# Nanobody variants against Coil containing protein

A leucine on a helix, its greasy side chain set among acidic and small polar neighbours, marks the site considered here on the target, Coil containing protein. All structures and binding changes below come from computer predictions of the interface, and none has been measured.

Target sequence: MATEIKGESMIKVDLQKAKALAHGVRRAKRTEKFAPLDIKATIPGEAVEAENQRQVIRETDQAAQLLIDDAVDVDELKQTLNSL

Starting nanobody: QVQLVESGGGMVQPGGSLRLSCAASGFGFLLFADSWVRRAPGKGPEWVSTIRPIRSRTDYADSVKGRFTISRDNAKNTLYLQMNSLKPEDTALYYCAKGPPTNPYLPDYWGQGTQVTVSS

A model of the two together, with the target as the first chain:
């Protein structure tokens, strides 16, 4: 039985699919966070604060993207997404 | 506003111990790599230790391996450096830093530093 070898291959295939799904969730969360700030950015007096908050969202999203790409299992993906 | 504040420095005799803390505020830090960097009098910055997010992988400079332990408490948003068996050459201003999870040697954020002095 090559179950152990087969299991390892299935884990790698599942992980790549999980990463793709995690990136989808990451992008959806980013869009949700930007939507109200895009509105505030059009309002005089609120635009500067809105852009500062958008920058924090960009930096956090970039860190999450790197961690998803570097993840070695699904638990790491879950921890990354739960921190968003 | 992002702030990193170190504490726990002081004077200690050779062979003594200290624990440094770095409190973070201003946004979530779970996804960044944390480092301790030190600067001895008249010298440039020297990397001491890094802890990466998620898997909590740790790395140490050869000069401190076995004596120093980096850790962090994500619930308190606080980074620690436990320093044991201190030597006079460990005398320095110690900074905490936060940077990208895949390249922790180019930090984006730095604290003000806390002084550690080891003297007989």
């Amino acid at each position: 039985m090559a179950t152990e070898i087969k299991g390892e291959s299935m884990i790698k295939v599942d992980l790549q699919k999980a990463k793709a799904l995690a990136h989808g969730v990451r992008r959806a969360k980013r869009t949700e966070k930007f939507a109200p700030l895009d509105i505030k950015a059009t309002i005089p007096g609120e635009a500067v604060e809105a852009e500062n908050q958008r920058q924090v969202i960009r930096e956090t999203d970039q860190a999450a993207q790197l961690l998803i790409d570097d993840a070695v299992d699904v638990d790491e993906l879950k921890q990354t997404l739960n921190s968003l | 506003q992002v702030q990193l504040v170190e504490s726990g420095g002081g004077m200690v005799q050779p062979g003594g111990s200290l624990r440094l803390s770095c409190a973070a505020s201003g946004f979530g830090f779970l996804l960044f790599a944390d480092s301790w960097v030190r600067r001895a009098p008249g010298k440039g910055p020297e990397w001491v230790s890094t802890i990466r997010p998620i898997r909590s992988r740790t790395d140490y400079a050869d000069s401190v391996k076995g004596r120093f332990t980096i850790s962090r408490d994500n619930a308190k948003n606080t980074l620690y450096l436990q320093m044991n068996s201190l030597k006079p050459e460990d005398t320095a201003l110690y900074y905490c830093a936060k940077g990208p999870p895949t390249n922790p040697y180019l930090p984006d954020y730095w604290g003000q530093g806390t002084q550690v002095t080891v003297s007989s």

Residues are numbered sequentially along each chain, not by an antibody scheme. Each trial makes a swap in one of the binder's recognition loops (CDR1, CDR2 or CDR3) and is compared with the working design, the best one so far.

1. Does G28P leave the binder binding better or worse than the starting design? Better, by prediction. With glycine at this CDR1 position the binder has no reliable placement, whereas proline rests against target T60 and S83. Its ring probably both stiffens the loop and supplies packing surface. G28P enters the working design.

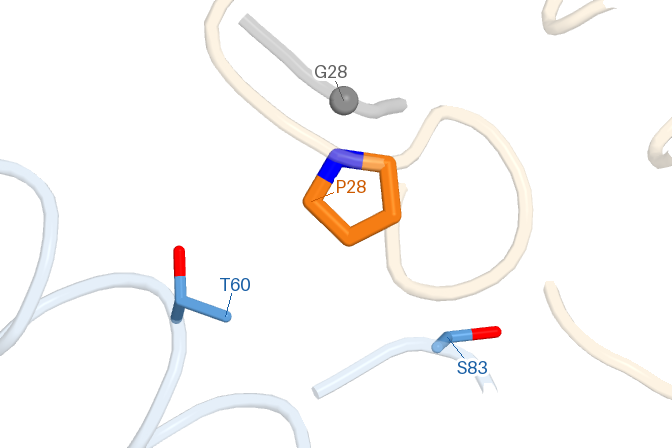
G28P beside target T60 and S83, with the old side chain gray, the new one orange and target residues blue. Each close-up shows one of several predicted models, with close polar atoms joined by dashes; the text goes by what most predictions agree on, which may be fewer bonds.

2. How does P28S affect the bound state? It is predicted to destabilise it. Proline lies against target T60 and S83, but with serine the binder cannot be placed with confidence. A polar residue that allows the backbone more freedom seems a poor substitute, and P28 stays.

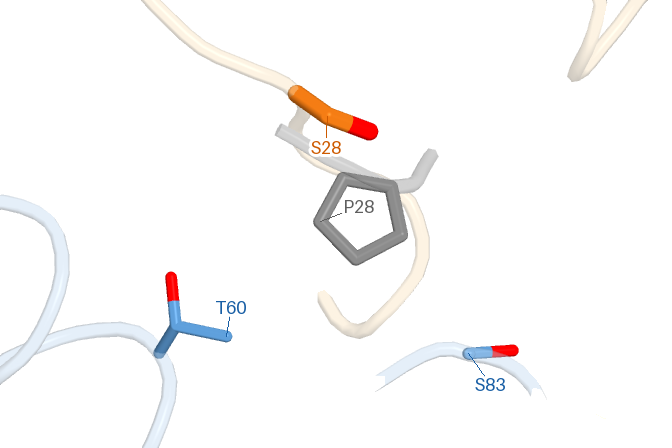
P28S with target T60 and S83.

3. What is the expected effect of L31V on binding? It is expected to diminish binding. In CDR1, L31 nestles against target L67, T80 and S83, while the valine variant has no dependable pose. Valine is also hydrophobic, so its shorter reach or its branching near the backbone may be the trouble.

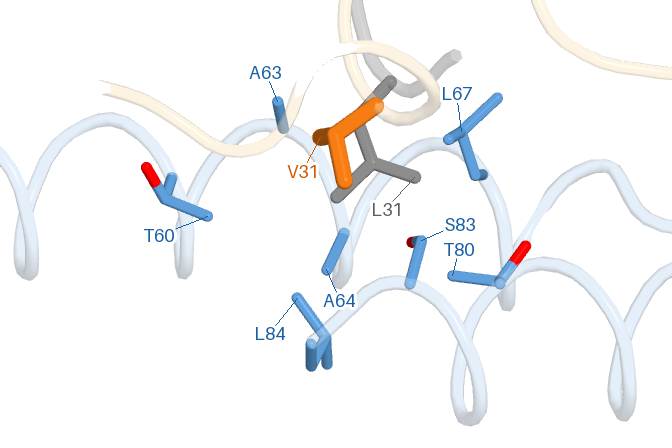
L31V among target residues including L67, T80 and S83.

4. Is there any binding penalty from P28A? Yes, a predicted one. Alanine replaces the ring that meets target T60 and S83, and the binder's placement becomes uncertain. Glycine, serine and alanine all trail proline, which suggests that the ring itself matters more than being small or nonpolar.

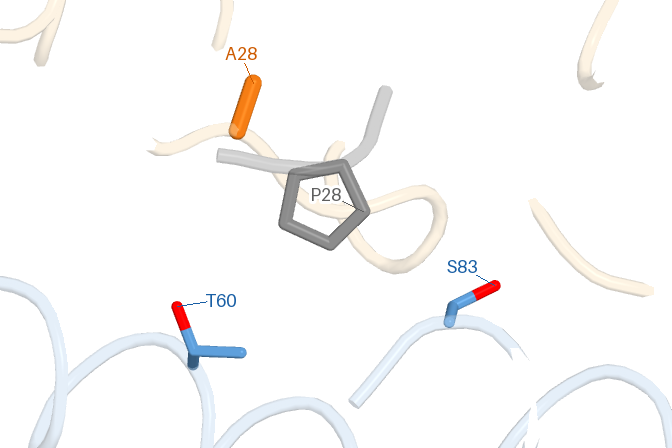
P28A laid onto the earlier design's pose, with target T60 and S83.

5. Does K98N make the binder less effective at binding the target? Yes, less effective in the model. K98 in CDR3 forms a salt bridge with target E59, and no trustworthy pose emerges with asparagine. The shorter, neutral side chain presumably cannot replace that attraction, and K98 is kept.

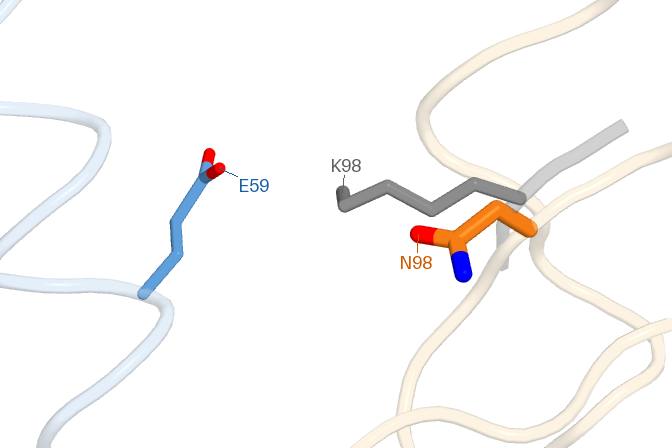
K98N with target E59.

6. What is the predicted consequence of I54F for binding? Improvement. Isoleucine at this CDR2 position touches target L67 and E76; phenylalanine keeps both and reaches Q79 as well. Nearby, binder R55 gains a hydrogen bond to the backbone of target D70 and contact with target V72, while binder R57 gains a salt bridge to D70. The larger ring may seat the whole loop better, outweighing the loss of the bridge between binder K98 and target E59. I54F is carried forward.

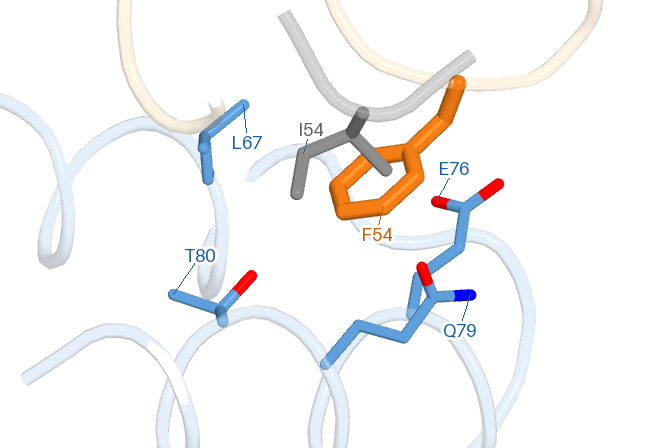
I54F with target L67, E76, Q79 and T80.

7. Does F32R leave binding better or worse than in the working design? Far worse, by prediction. F32 in CDR1 lies against target E59 and A63, but arginine finds no lasting partner, even with that glutamate available. The binder shifts: its P28 trades target T60 for V56, its F29 meets target T60 and A63, and its L30 and L31 lose target Q79 and T80 respectively. This stretch of helix appears to suit a flat, nonpolar ring better than a flexible, charged chain.

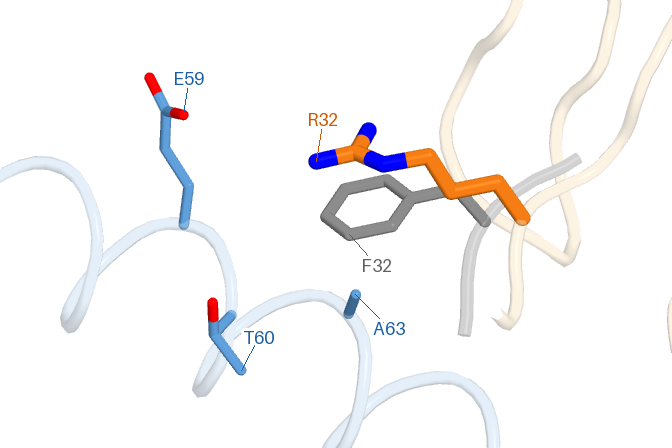
F32R with target E59, T60 and A63.

8. How would you characterise the impact of D34M on the bound state? The modelled bound state is stabilised. Neither residue at this CDR1 position makes steady contact with the target, so direct contacts do not explain the gain. Elsewhere, binder K98 regains its salt bridge with target E59, binder P101 moves from target L66 and L67 to E59 and Q62, and binder Y109 loses its hydrogen bond to E59. Replacing a charge with a nonpolar chain may change how CDR3 settles. D34M joins the working design.

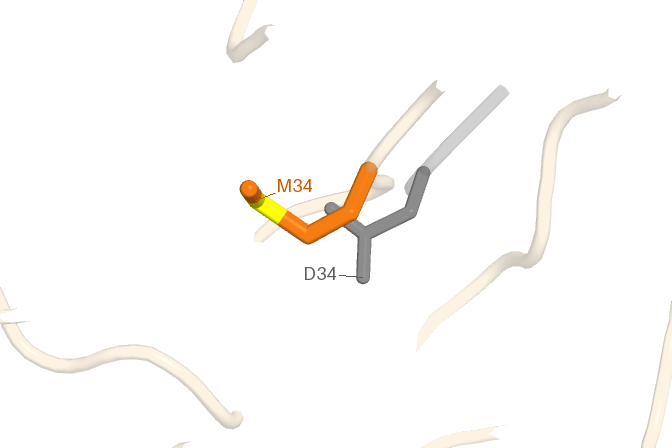
D34M, with no target residue close enough to be drawn.

9. What effect is R55W expected to have on binding? It should diminish it greatly. R55 in CDR2 forms salt bridges with target D70 and E76, hydrogen-bonds to the D70 backbone and leans on target V72. Tryptophan engages only E76, through packing and a hydrogen bond. Binder R57 also loses its bridge to D70, and binder P28 loses target S83. Bulk seems unable to stand in for arginine at this acidic patch.

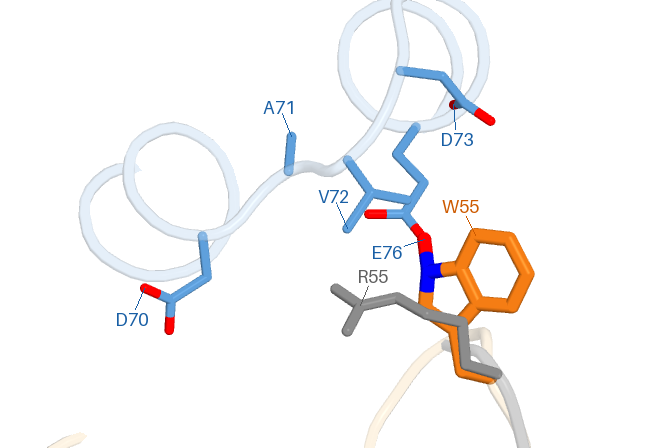
R55W with target D70, A71, V72, D73 and E76.

10. Does R55V carry a binding penalty? Yes, a large computed penalty. Valine keeps none of arginine's contacts with target D70, V72 and E76, and the bridge from binder R57 to D70 goes too. A short, uncharged side chain probably has no way to engage the two acids.

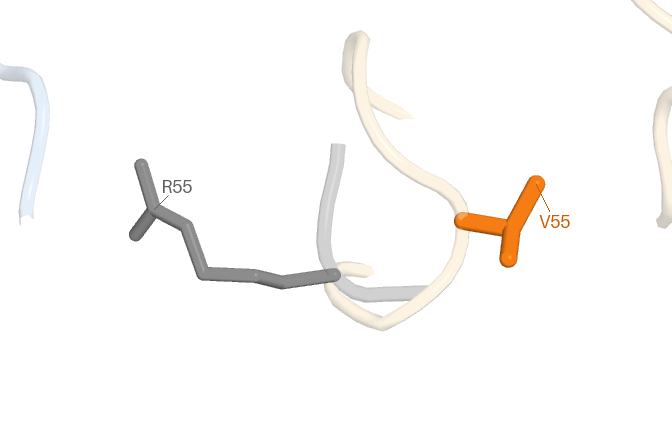
R55V, with the old binder laid onto the new pose and no target residue close enough to be drawn.

11. Does R55A render the binder less effective? Yes, it is predicted to bind far less effectively. Trimming arginine to a methyl group removes its links to target D70, V72 and E76, and binder R57 again parts from D70. Since alanine is unlikely to crowd anything, the missing interactions are the likely cause.

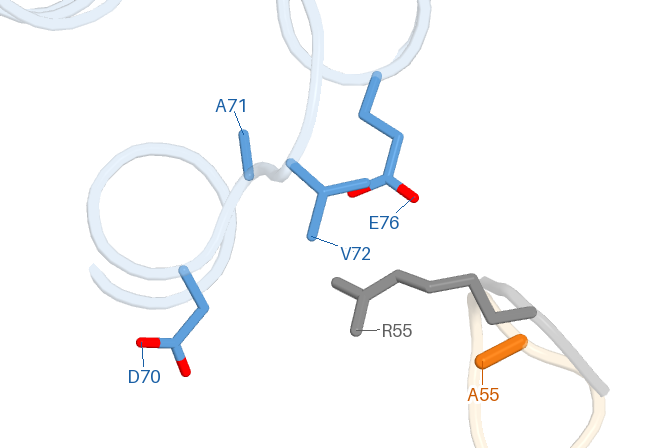
R55A with target D70, A71, V72 and E76.

12. Which word describes the modelled change in binding with F54L? Decline. Leucine still touches target L67, E76 and Q79, so the changes in contact lie with its neighbours. Binder R55 gains packing against target E76 but loses target V72 and its hydrogen bond to the D70 backbone, and binder R57 loses its salt bridge. The aromatic ring may help position these arginines, and F54 stays.

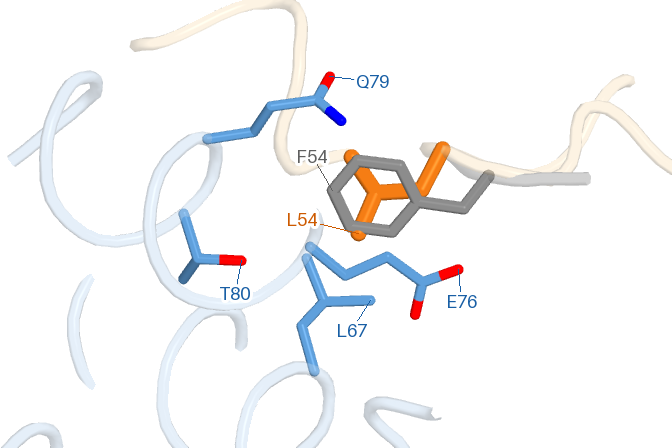
F54L with target L67, E76, Q79 and T80.

13. Is binding better or worse with R55K than in the working design? Far worse, according to the prediction. Lysine keeps the positive charge, yet holds none of arginine's contacts with target D70, V72 and E76. Charge alone appears insufficient: arginine's longer side chain ends in a flat guanidinium group that can donate hydrogen bonds in several directions.

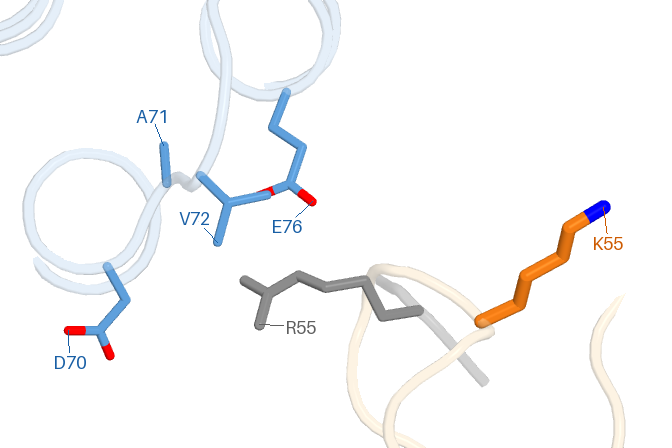
R55K with target D70, A71, V72 and E76.

14. What does F32S do to the bound state? It is predicted to destabilise it severely. In the working design, binder F32 covers target E59, T60 and A63, whereas the serine variant has no convincing placement. Both a small polar residue and a long charged one fare badly here, pointing to a need for the ring's broad nonpolar surface.

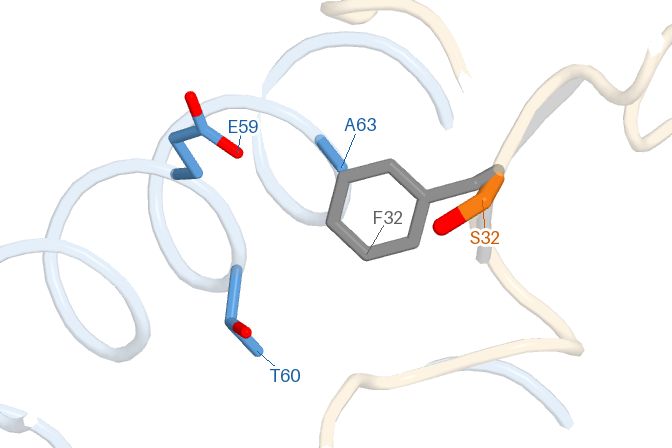
F32S laid onto the earlier design's pose, with target E59, T60 and A63.

15. In brief, how is F54I expected to affect binding? It is expected to weaken it. Returning to isoleucine preserves contact with target L67 and E76, but both this position and binder L30 lose target Q79. As with leucine, binder R55 packs against target E76 while giving up target V72 and the hydrogen bond to the D70 backbone. This supports the idea that F54 helps seat its neighbour.

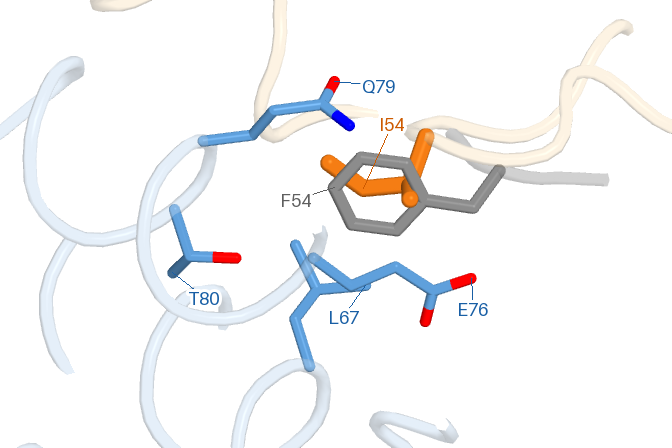
F54I with target L67, E76, Q79 and T80.

16. Is there a cost in binding from R55Y? Yes, a heavy one is predicted. Where arginine engages target D70, V72 and E76, tyrosine makes no persistent contact, and binder R57 loses its bridge to D70. A neutral ring with a hydroxyl group apparently cannot serve this pair of acids.

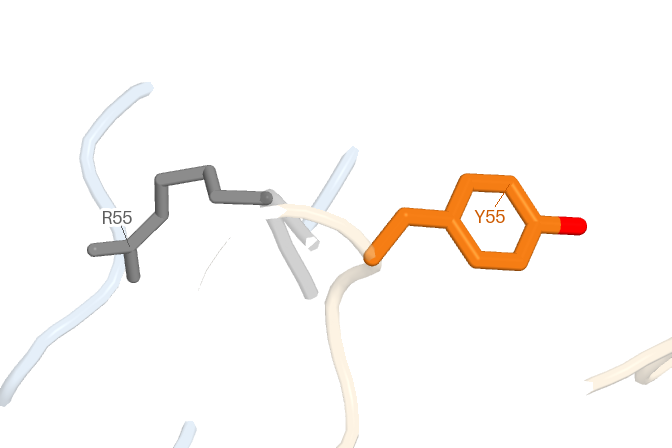
R55Y, with the old binder laid onto the new pose and no target residue near enough to appear.

17. Does L31Q make the binder less effective at binding? Yes, far less effective in the model. Leucine fits against target L67, T80 and S83, and with glutamine the bound arrangement is uncertain. Glutamine has ample length, so its polar amide is probably ill suited to lying against L67. Together with valine, it suggests that both shape and hydrophobicity count here.

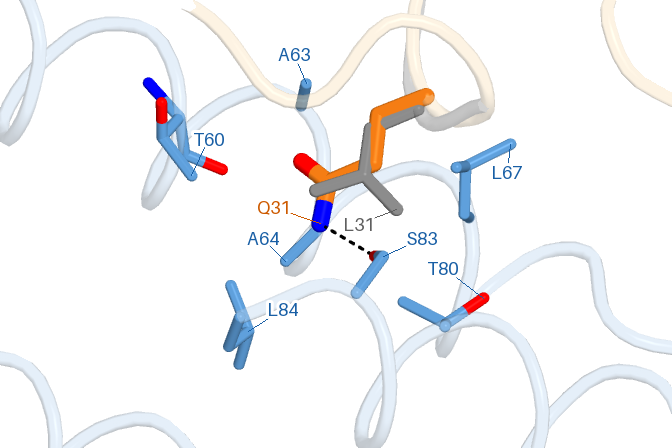
L31Q among target residues including L67, T80 and S83.

The best design overall is G28P+D34M+I54F. It is predicted to bind far better than the start, and its interface is modelled with confidence.

Final sequence: QVQLVESGGGMVQPGGSLRLSCAASGFPFLLFAMSWVRRAPGKGPEWVSTIRPFRSRTDYADSVKGRFTISRDNAKNTLYLQMNSLKPEDTALYYCAKGPPTNPYLPDYWGQGTQVTVSS

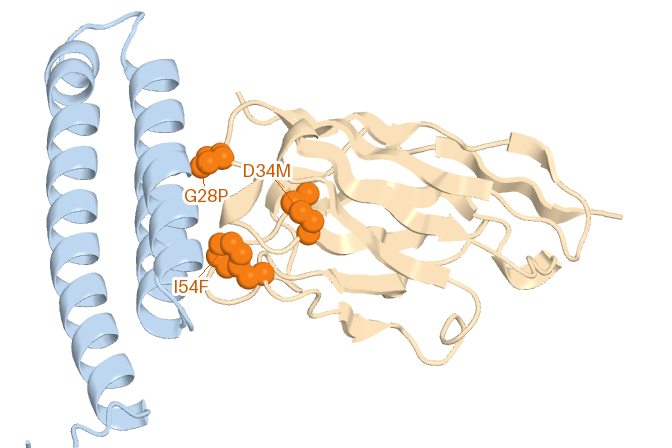
The whole final complex, with the target pale blue, the binder pale orange and the side chains changed by G28P+D34M+I54F as orange spheres.

The predictions favor a binder that lays nonpolar side chains along the target's helices and meets the flanking acids with positive charge. Target L67 is covered by binder L31, P53 and F54, with leucine preferred at 31 and an aromatic ring at 54, while binder L30 touches target Q79. Proline at binder position 28 suits target T60 and S83, and phenylalanine at 32 suits target E59, T60 and A63.

At target D70 and E76, the predictions strongly favor arginine at binder position 55, supported by binder R57. Target E59 is met by binder K98 and P101; binder D108 also places a like charge nearby, a possible liability that no trial tests. Methionine is favored over aspartate at binder position 34, apparently for indirect reasons. On this evidence, the swaps to avoid in the binder are replacing R55, even with lysine, putting polar residues at 31 or 32, shortening L31, removing the rings at 28 or 54, and trading K98 for a short neutral residue.